A binder for this site on the bacterial toxin RelG had to satisfy two kinds of chemistry at once. The surface, built from helices, a strand and short loops, mixed nonpolar side chains with glutamates, lysine and arginines. Covering nonpolar groups is generally favorable, but a charge that loses its water needs a polar partner in return.

The target sequence was: MPYELLIERHAEKDLKKLSSQLFSQIMAKIRALAMNPHPRGSRKISGSARDWRLRVGNYRILYEVDNRANTVTIMRVKHRKDVYRDL

The starting binder, a nanobody, was: QVQLVESGGGLVQAGGSLRLSCAASGSISSIFLLGWYRQAPGKERELVAAILIRIDSTYYADSVKGRFTISRDNAKNTVYLQMNSLKPEDTAVYYCAADLYGSIPRYWGQGTQVTVSS

The predicted pose of the binder on its target:
């Protein structure tokens, strides 16, 4: 059964910053996460119980998988350079 | 559950304009993305334009940027695609699509034919 897809407001704001070409690519990947939250290129974030990342070119989709609630929640969509800035 | 009904397609000369409408009904409060896709004969369905509802952000395929405008009426459940400077390569069936929070699969309208003659 597919997961329910949720998108945090901060992730929606991240999407606003994307070019239209990147938006199309990233939205396709986001929709696919609801069918399979562990596709090729995904990795669990070290030290987190539920947090994952998916690499899409120079961007990372940060998301949470909750198997009890059957949800995938998109938390952030960040350029890889911005990941270091937040650390 | 969302129903999407397109209208406004037709035959137009190159350089002309058309305005497509998509009326949405049903559980519309859950829609986060409304968009227009098109499919030309022998080709795959491609994104033309989309609007991210909560933040009112718009996106366009490179091939239509500057010629097409997506908009919606804030008081209505209707999204529009204004198509200007039409070219024969814009000929396709145009589909309205909605992505909802929590819902899979994506909802599609029935499609409306746009034909641009030389």
């Amino acid at each position: 059964m597919p997961y329910e897809l949720l998108i945090e407001r901060h992730a929606e704001k991240d999407l606003k910053k994307l070019s239209s070409q990147l938006f199309s690519q990233i939205m396709a990947k986001i929709r696919a996460l609801a069918m399979n939250p562990h596709p090729r290129g995904s990795r669990k974030i070290s030290g987190s119980a539920r947090d994952w990342r998916l690499r899409v070119g120079n961007y990372r989709i940060l998301y949470e998988v909750d198997n009890r609630a059957n949800t995938v929640t998109i938390m952030r969509v960040k350029h890889r350079k911005d990941v270091y800035r937040d650390l | 559950q969302v129903q999407l009904v397109e209208s406004g397609g037709g035959l137009v000369q190159a350089g002309g304009s058309l305005r497509l409408s998509c009326a949405a009904s049903g559980s519309i409060s859950s829609i986060f993305l409304l968009g227009w896709y098109r499919q030309a004969p022998g080709k795959e369905r491609e994104l033309v334009a989309a609007i991210l509802i909560r933040i009112d952000s718009t996106y366009y395929a490179d091939s239509v940027k500057g010629r097409f405008t997506i908009s919606r009426d804030n008081a209505k459940n209707t999204v529009y695609l204004q198509m200007n400077s039409l070219k024969p390569e814009d000929t396709a069936v145009y589909y309205c699509a909605a992505d909802l929070y929590g819902s899979i699969p994506r909802y599609w309208g029935q499609g409306t034919q746009v034909t641009v003659s030389s």

All structures and effects on binding described here came from computational prediction, not from experiments. Residues are numbered sequentially along each chain, without an antibody numbering scheme.

In the starting model, the binder's CDR1 loop lay against target I7, F23 and M27. CDR2 covered the stretch from target R9 to F23, while CDR3 reached target L5, E12, R31 and A34. Each mutant was built on the best design so far, called the working design, and compared with it.

## Mutant 1: G102→Y

The CDR3 mutation G102→Y scored below the starting design. The glycine had made a backbone-to-backbone hydrogen bond with L5 on the target's strand, whereas the mutant could not be placed reliably on the target. Glycine allows close approach and unusual backbone angles, and a tyrosine may have interfered with either. The starting design was kept.

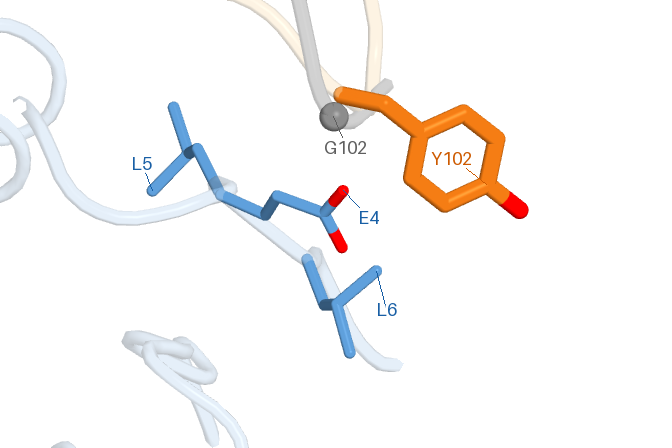
G102→Y near target E4, L5 and L6, with the old side chain in gray, the new one in orange and target residues in blue. Throughout, dashed lines are the polar contacts of just the one model drawn; the discussion ignores those that don't recur across predictions.

## Mutant 2: I55→Y/Y101→R

The pair I55→Y/Y101→R was predicted to bind better and became the working design. In CDR2, I55 had rested against target E12 and K16, and the larger tyrosine also reached K13. In CDR3, Y101 had hydrogen-bonded to target E12, whereas the arginine formed a salt bridge with it and touched target I7. Both broader packing and charge pairing were plausible benefits, but their contributions could not be separated.

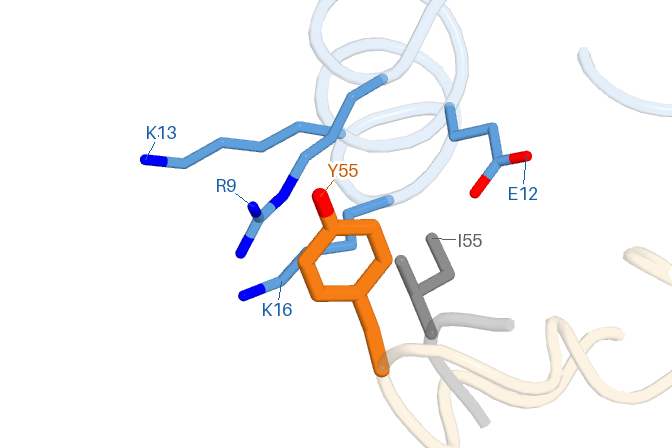
I55→Y beside target R9, E12, K13 and K16.

## Mutant 3: L52→F

With L52→F in CDR2, the design scored far above the working design and replaced it. The leucine had contacted target L15 and K16. The phenylalanine lay against target I7, E12, L15, F23 and M27, so its ring apparently bridged a largely nonpolar patch between strand and helices. Binder Y59 also gained packing on target K16 and hydrogen bonds to the backbone of L18 and S19, suggesting that the loop as a whole had settled more favorably.

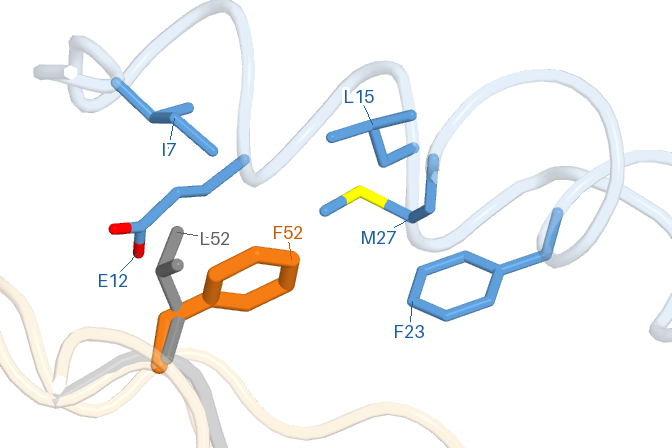
L52→F among target I7, E12, L15, F23 and M27, with the old binder laid onto the new pose.

## Mutant 4: S57→Y/Y59→H

The CDR2 mutations S57→Y/Y59→H scored far below the working design and were dropped. S57 had hydrogen-bonded to target E12, and its replacement packed against R9, E12 and K13 without that bond. Y59 had lain along target K16, L18, S20 and F23, bonding to the backbone of L18, S19 and S20. Histidine retained much of the packing, but of those bonds it kept only the one to L18. New hydrogen bonds from binder T58 to target K16 evidently did not compensate, and either mutation could have caused the decline.

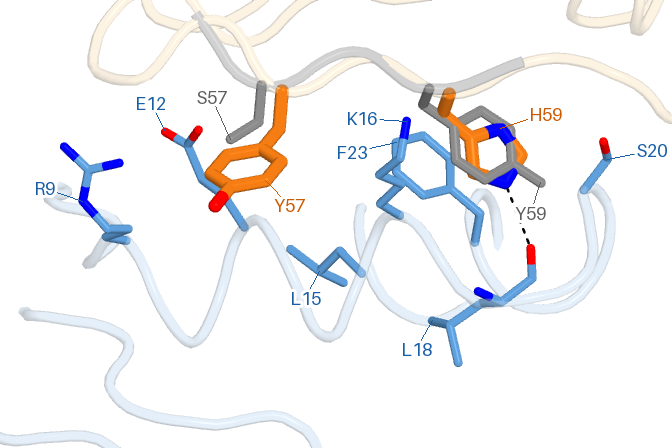
S57→Y/Y59→H with target R9, E12, L15, K16, L18, S20 and F23.

## Mutant 5: Y59→T

Y59→T was predicted to bind far worse, so the tyrosine stayed. Threonine touched only target F23, giving up the other packing and the hydrogen bonds to the backbone of L18 through S20. Binder I104 also lost its backbone bond to target R31. Both side chains carry a hydroxyl, but threonine was probably too short to reach the target's loop and offered much less surface to pack.

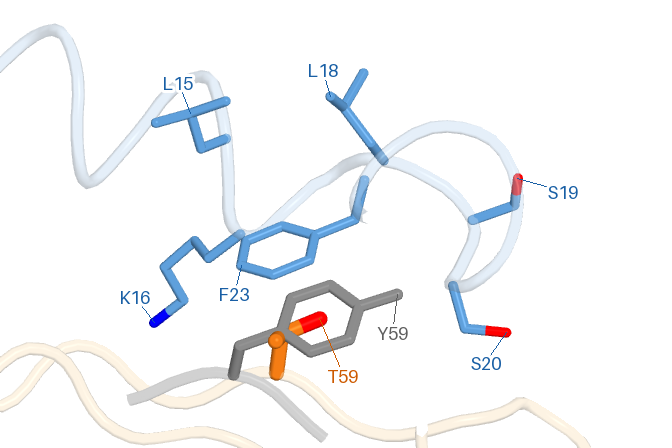
Y59→T near target K16, L18, S19, S20 and F23.

## Mutant 6: T58→E/D99→A

T58→E/D99→A fell far below the working design and was discarded. T58 in CDR2 had only grazed target K16, while D99 in CDR3 had sat against target R31, its salt-bridge partner in the starting model. The mutant had no dependable modelled position on the target. Removing an acid beside an arginine was a plausible cause, although the added glutamate could also have been responsible.

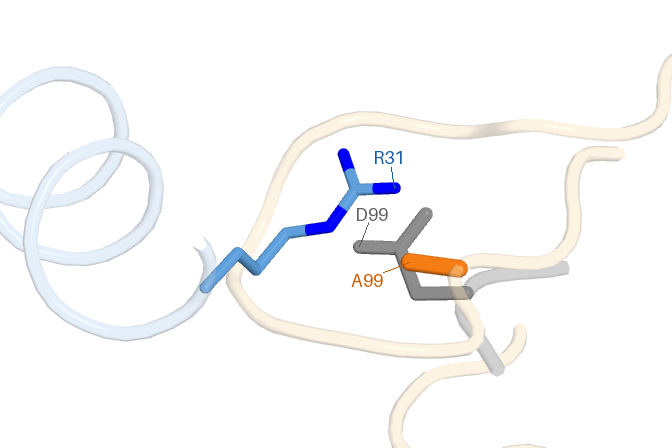
D99→A beside target R31, with the mutant laid onto the earlier design's pose.

## Mutant 7: D99→Q/G102→F

The CDR3 pair D99→Q/G102→F was predicted to bind far worse and was not retained. D99 had contacted target R31, and G102 had lightly brushed target Y3, L5, R31 and A34. Afterwards, the placement of the binder was too uncertain to assign contacts. Glutamine removed a negative charge, and phenylalanine added a ring where tyrosine had already been unfavorable, so this mutant could not establish a separate role for D99.

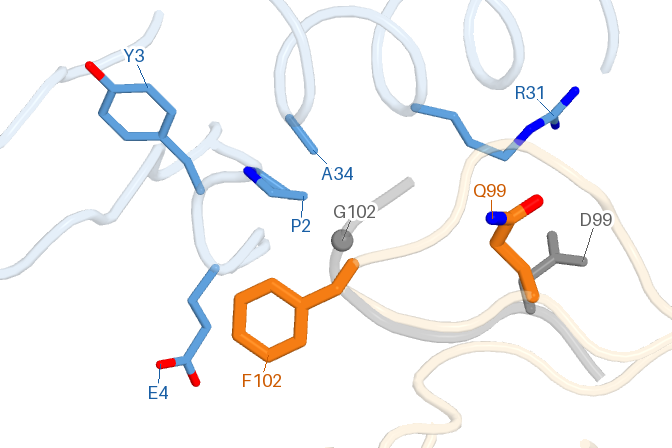
D99→Q/G102→F with target P2, Y3, E4, R31 and A34.

## Mutant 8: Y59→L/S103→N

Y59→L/S103→N scored below the working design, which was left unchanged. Leucine preserved packing on target K16 and F23, but its side chain could not hydrogen-bond to the target's loop. In CDR3, asparagine kept the serine's contact with target M35 and added P2, and binder Y55 gained a backbone bond to target E12. The result fitted a need for both reach and polarity at position 59, though the second mutation prevented a firm assignment.

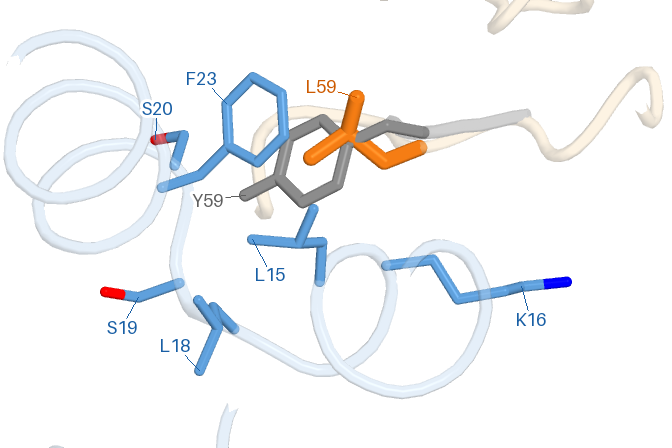
Y59→L near target K16, L18, S19, S20 and F23.

## Mutant 9: R54→V

Predicted binding was worse with R54→V in CDR2, and the arginine was kept. R54 had begun beside target R9 and E12, but by this stage it formed a salt bridge with target E8. The short, neutral valine only skimmed E12, and binder R101 lost its packing on target L5. The missing charge pair was the simplest explanation.

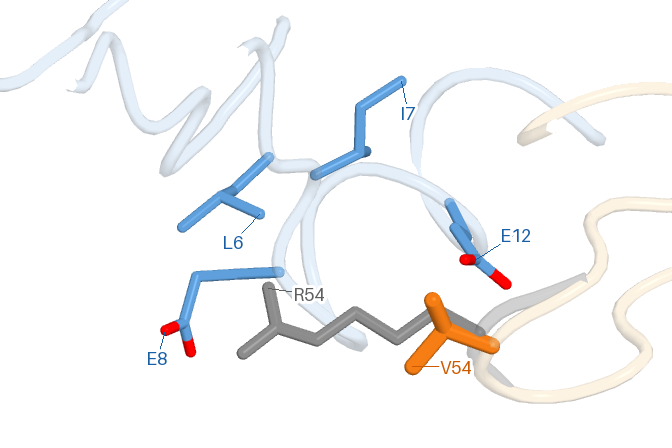
R54→V with target L6, I7, E8 and E12.

## Mutant 10: D56→I

D56→I in CDR2 scored about level with the working design and was not adopted. Aspartate and isoleucine each made only marginal contact with target E12. Since exchanging a charge for a branched hydrocarbon changed so little, this side chain probably contributed little to the interface.

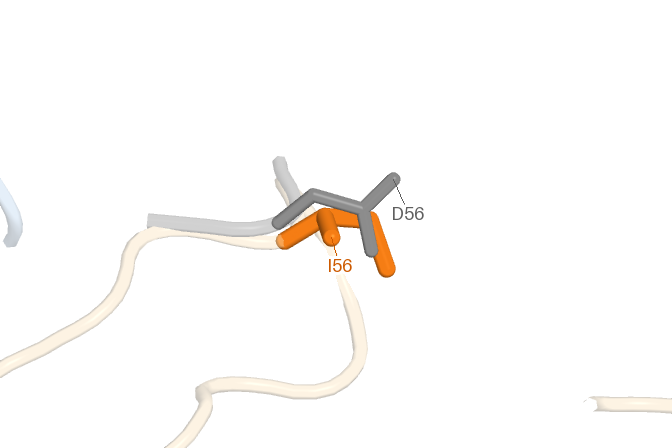
D56→I, with no target residue close enough to be drawn.

## Mutant 11: I104→A

The CDR3 mutation I104→A was predicted to bind better and was carried forward. I104 had hydrogen-bonded to target R31 through its backbone, while the alanine only grazed that residue. Elsewhere, binder R101 gained a backbone-to-backbone bond with target L5. The local contacts did not explain the improvement, but a smaller side chain may have let CDR3 settle against the target's strand.

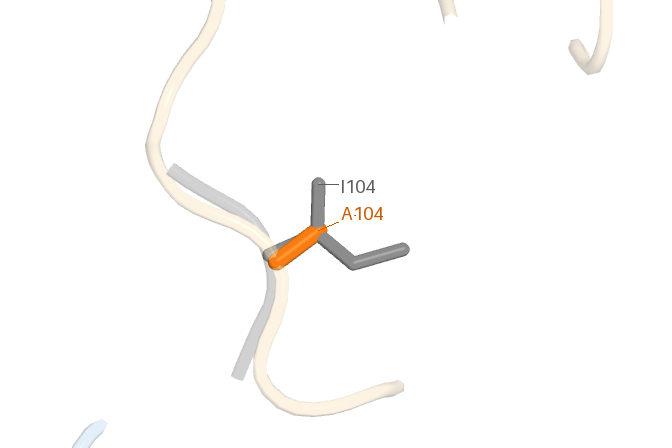
I104→A, with no target residue near enough to appear.

## Mutant 12: F52→L/D99→A

F52→L/D99→A scored far below the working design and was set aside. It replaced both the ring lying across target I7, L15, F23 and M27 and the acid forming a salt bridge with target R31. No trustworthy binding arrangement emerged. Leucine at 52 was already known to be less favorable, yet earlier designs containing it had still been placed on the target. That suggested, without proving, an additional cost from losing D99.

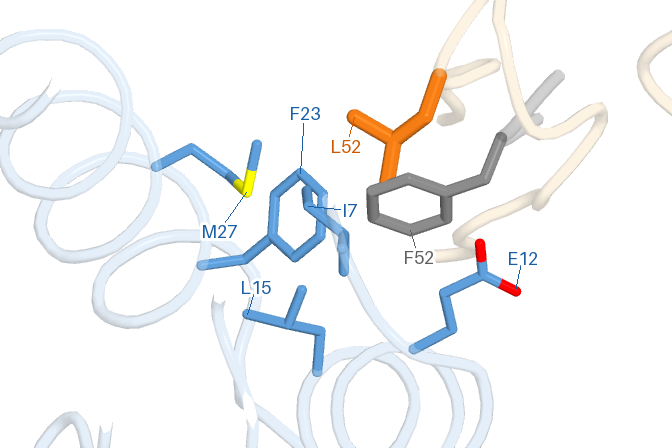
F52→L among target I7, E12, L15, F23 and M27.

## Mutant 13: F32→L/D56→N

F32→L/D56→N scored above the working design and took its place. In CDR1, F32 had contacted target L5, I7, M27 and R31, whereas leucine touched only I7. Position 56 remained in glancing contact with target E12. Meanwhile, binder L33 gained packing on target F23, and A104 gained a backbone bond to target R31. A smaller residue at 32 may have made room for these adjustments, or neutralizing D56 may have eased repulsion from E12. Neither mutation was tested alone.

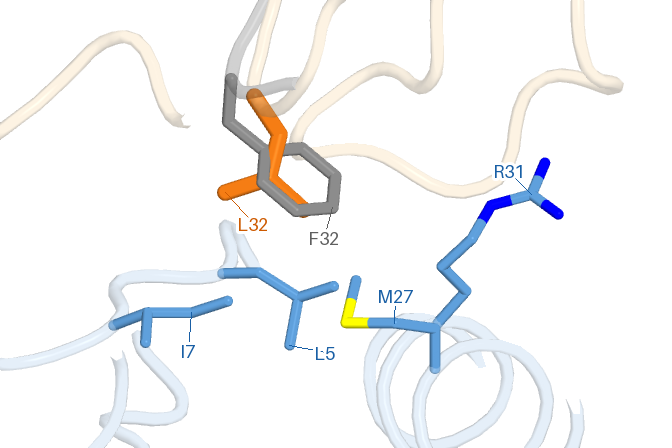
F32→L with target L5, I7, M27 and R31.

## Mutant 14: R106→Q

R106→Q in CDR3 left predicted binding essentially unchanged, and the working design stood. The arginine had been close to target R31, a pairing of like charges, and glutamine packed against R31 without that conflict. Binder R101 gained contact with target E4, while S103 lost contact with target M35. Either the repulsion was mild or these changes offset its removal.

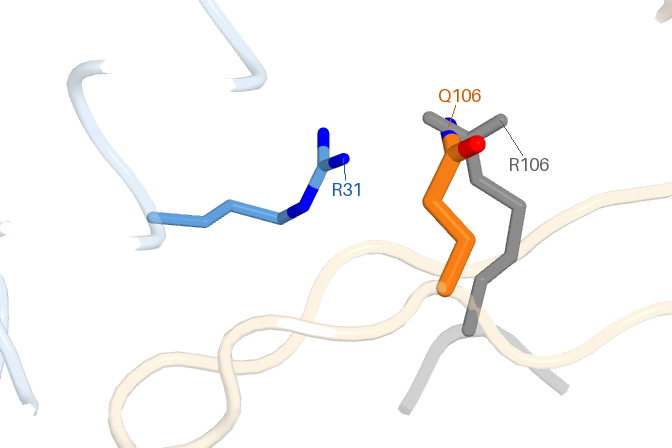
R106→Q beside target R31.

## Mutant 15: Y55→Q

Y55→Q scored far below the working design and was rejected. The tyrosine had come to lie against target E8, R9 and E12, with a backbone bond to E12. Glutamine still touched R9 and E12 and made hydrogen bonds to R9 and the backbone of I7. However, binder F52 lost target L15, and R54 lost both its packing on target L6 and its salt bridge with E8. The ring probably helped position its CDR2 neighbors, a role that neither the new bonds nor an added contact from binder S103 to target P2 could replace.

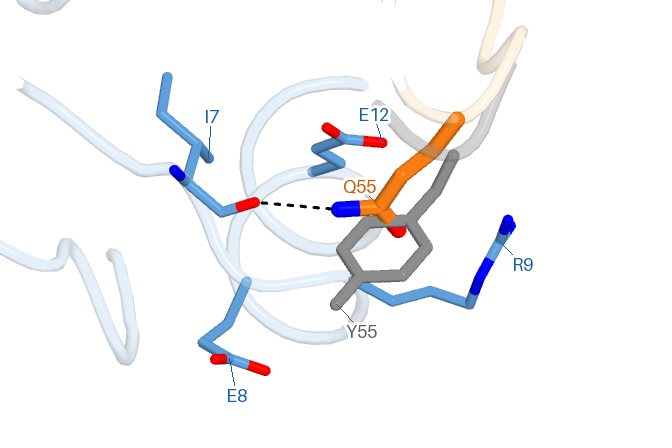
Y55→Q near target I7, E8, R9 and E12.

## Mutant 16: Y55→K

With Y55→K, predicted binding was far worse, and tyrosine was retained. The lysine lost the ring's packing and placed a positive charge near target R9 instead of pairing with E8 or E12. Binder F52 and R54 lost the same contacts as with glutamine. Repulsion may have contributed, but the similar result with a neutral residue pointed to the missing ring as the shared cause.

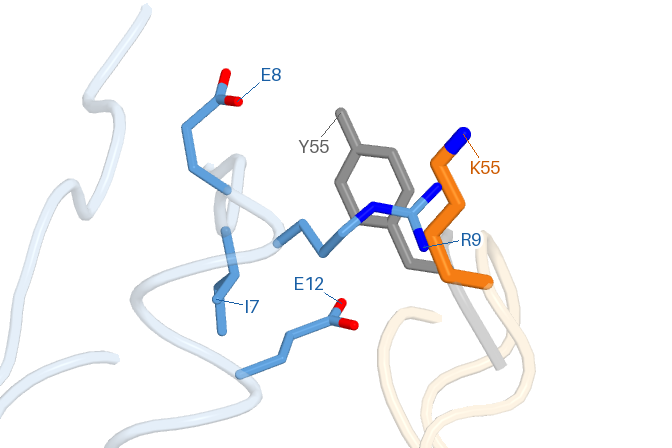
Y55→K near target I7, E8, R9 and E12.

## Mutant 17: L33→I/R106→A

L33→I/R106→A scored far below the working design and was not kept. In CDR1, L33 had packed against target F23, whereas isoleucine contacted M27, which binder F52 no longer touched. Alanine at 106 removed the charge near target R31 and made no consistent contact, and binder R101 gained packing on target E4. Because R106→Q had been tolerated, altered branching at 33 was the likelier cause, although alanine need not behave like glutamine.

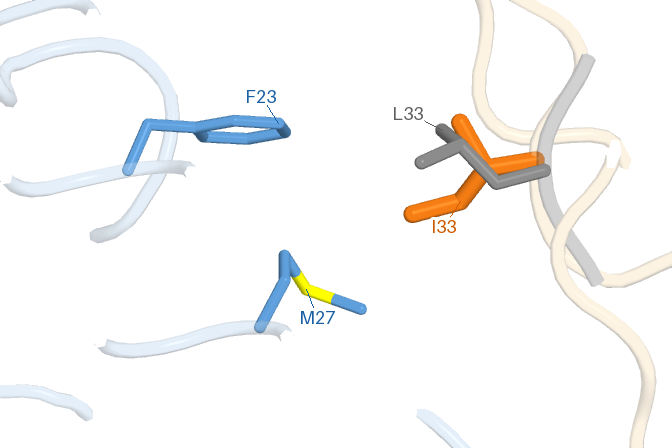
L33→I beside target F23 and M27.

## Mutant 18: F52→V

F52→V was predicted to bind far worse, leaving the working design in place. Valine touched only target E12 and lost the ring's contacts with I7, L15, F23 and M27. Binder A50 gained contact with target F23, but Y59 lost its packing on target K16 and L18. Together with the leucine result, this suggested that nonpolar character was insufficient without enough size to span the patch.

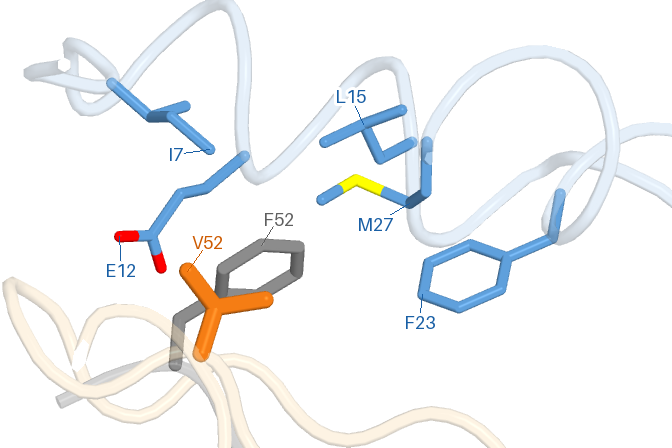
F52→V among target I7, E12, L15, F23 and M27.

## What the predictions favored

The best design overall was mutant 13, which carried F32→L/L52→F/I55→Y/D56→N/Y101→R/I104→A. It scored far above the starting design, and its interface was modelled with confidence.

Its sequence was: QVQLVESGGGLVQAGGSLRLSCAASGSISSILLLGWYRQAPGKERELVAAIFIRYNSTYYADSVKGRFTISRDNAKNTVYLQMNSLKPEDTAVYYCAADLRGSAPRYWGQGTQVTVSS

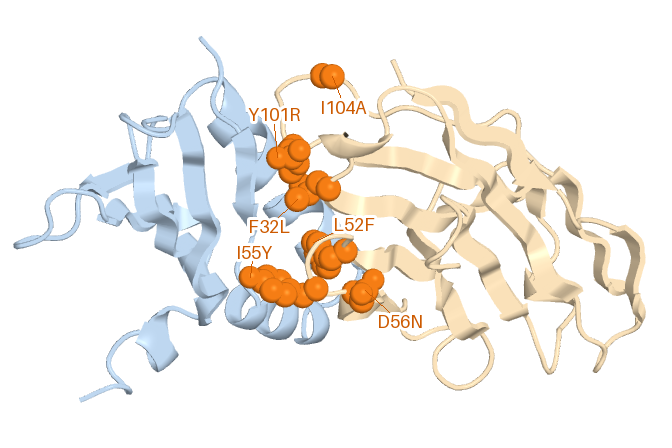
The whole final complex, with the target in pale blue, the binder in pale orange and side chains that differ from the start as orange spheres.

The predictions favored an interface carried by aromatic residues in CDR2. Binder F52 spanned target I7, L15, F23 and M27, with L32, L33 and framework L47 packing alongside. Y55 lay against target E8, R9 and E12, and Y59 combined packing with hydrogen bonds to the backbone of target L18 through S20.

Around this core, the favored design matched the target's polar groups. Binder R54 paired with target E8, and S57 hydrogen-bonded to E12. R101, having left its earlier partner E12, paired with target E4 and made a backbone bond to L5. D99 paired with target R31, although its importance was inferred only from double mutants. Small residues suited binder positions 102 and 104, while 56 and 106 tolerated some variation.

The predictions argued against smaller side chains at binder positions 52 and 59, glutamine or lysine at 55, a short nonpolar residue at 54 and an aromatic ring at 102. Less certainly, they also disfavored isoleucine at 33 and removal of the acid at 99.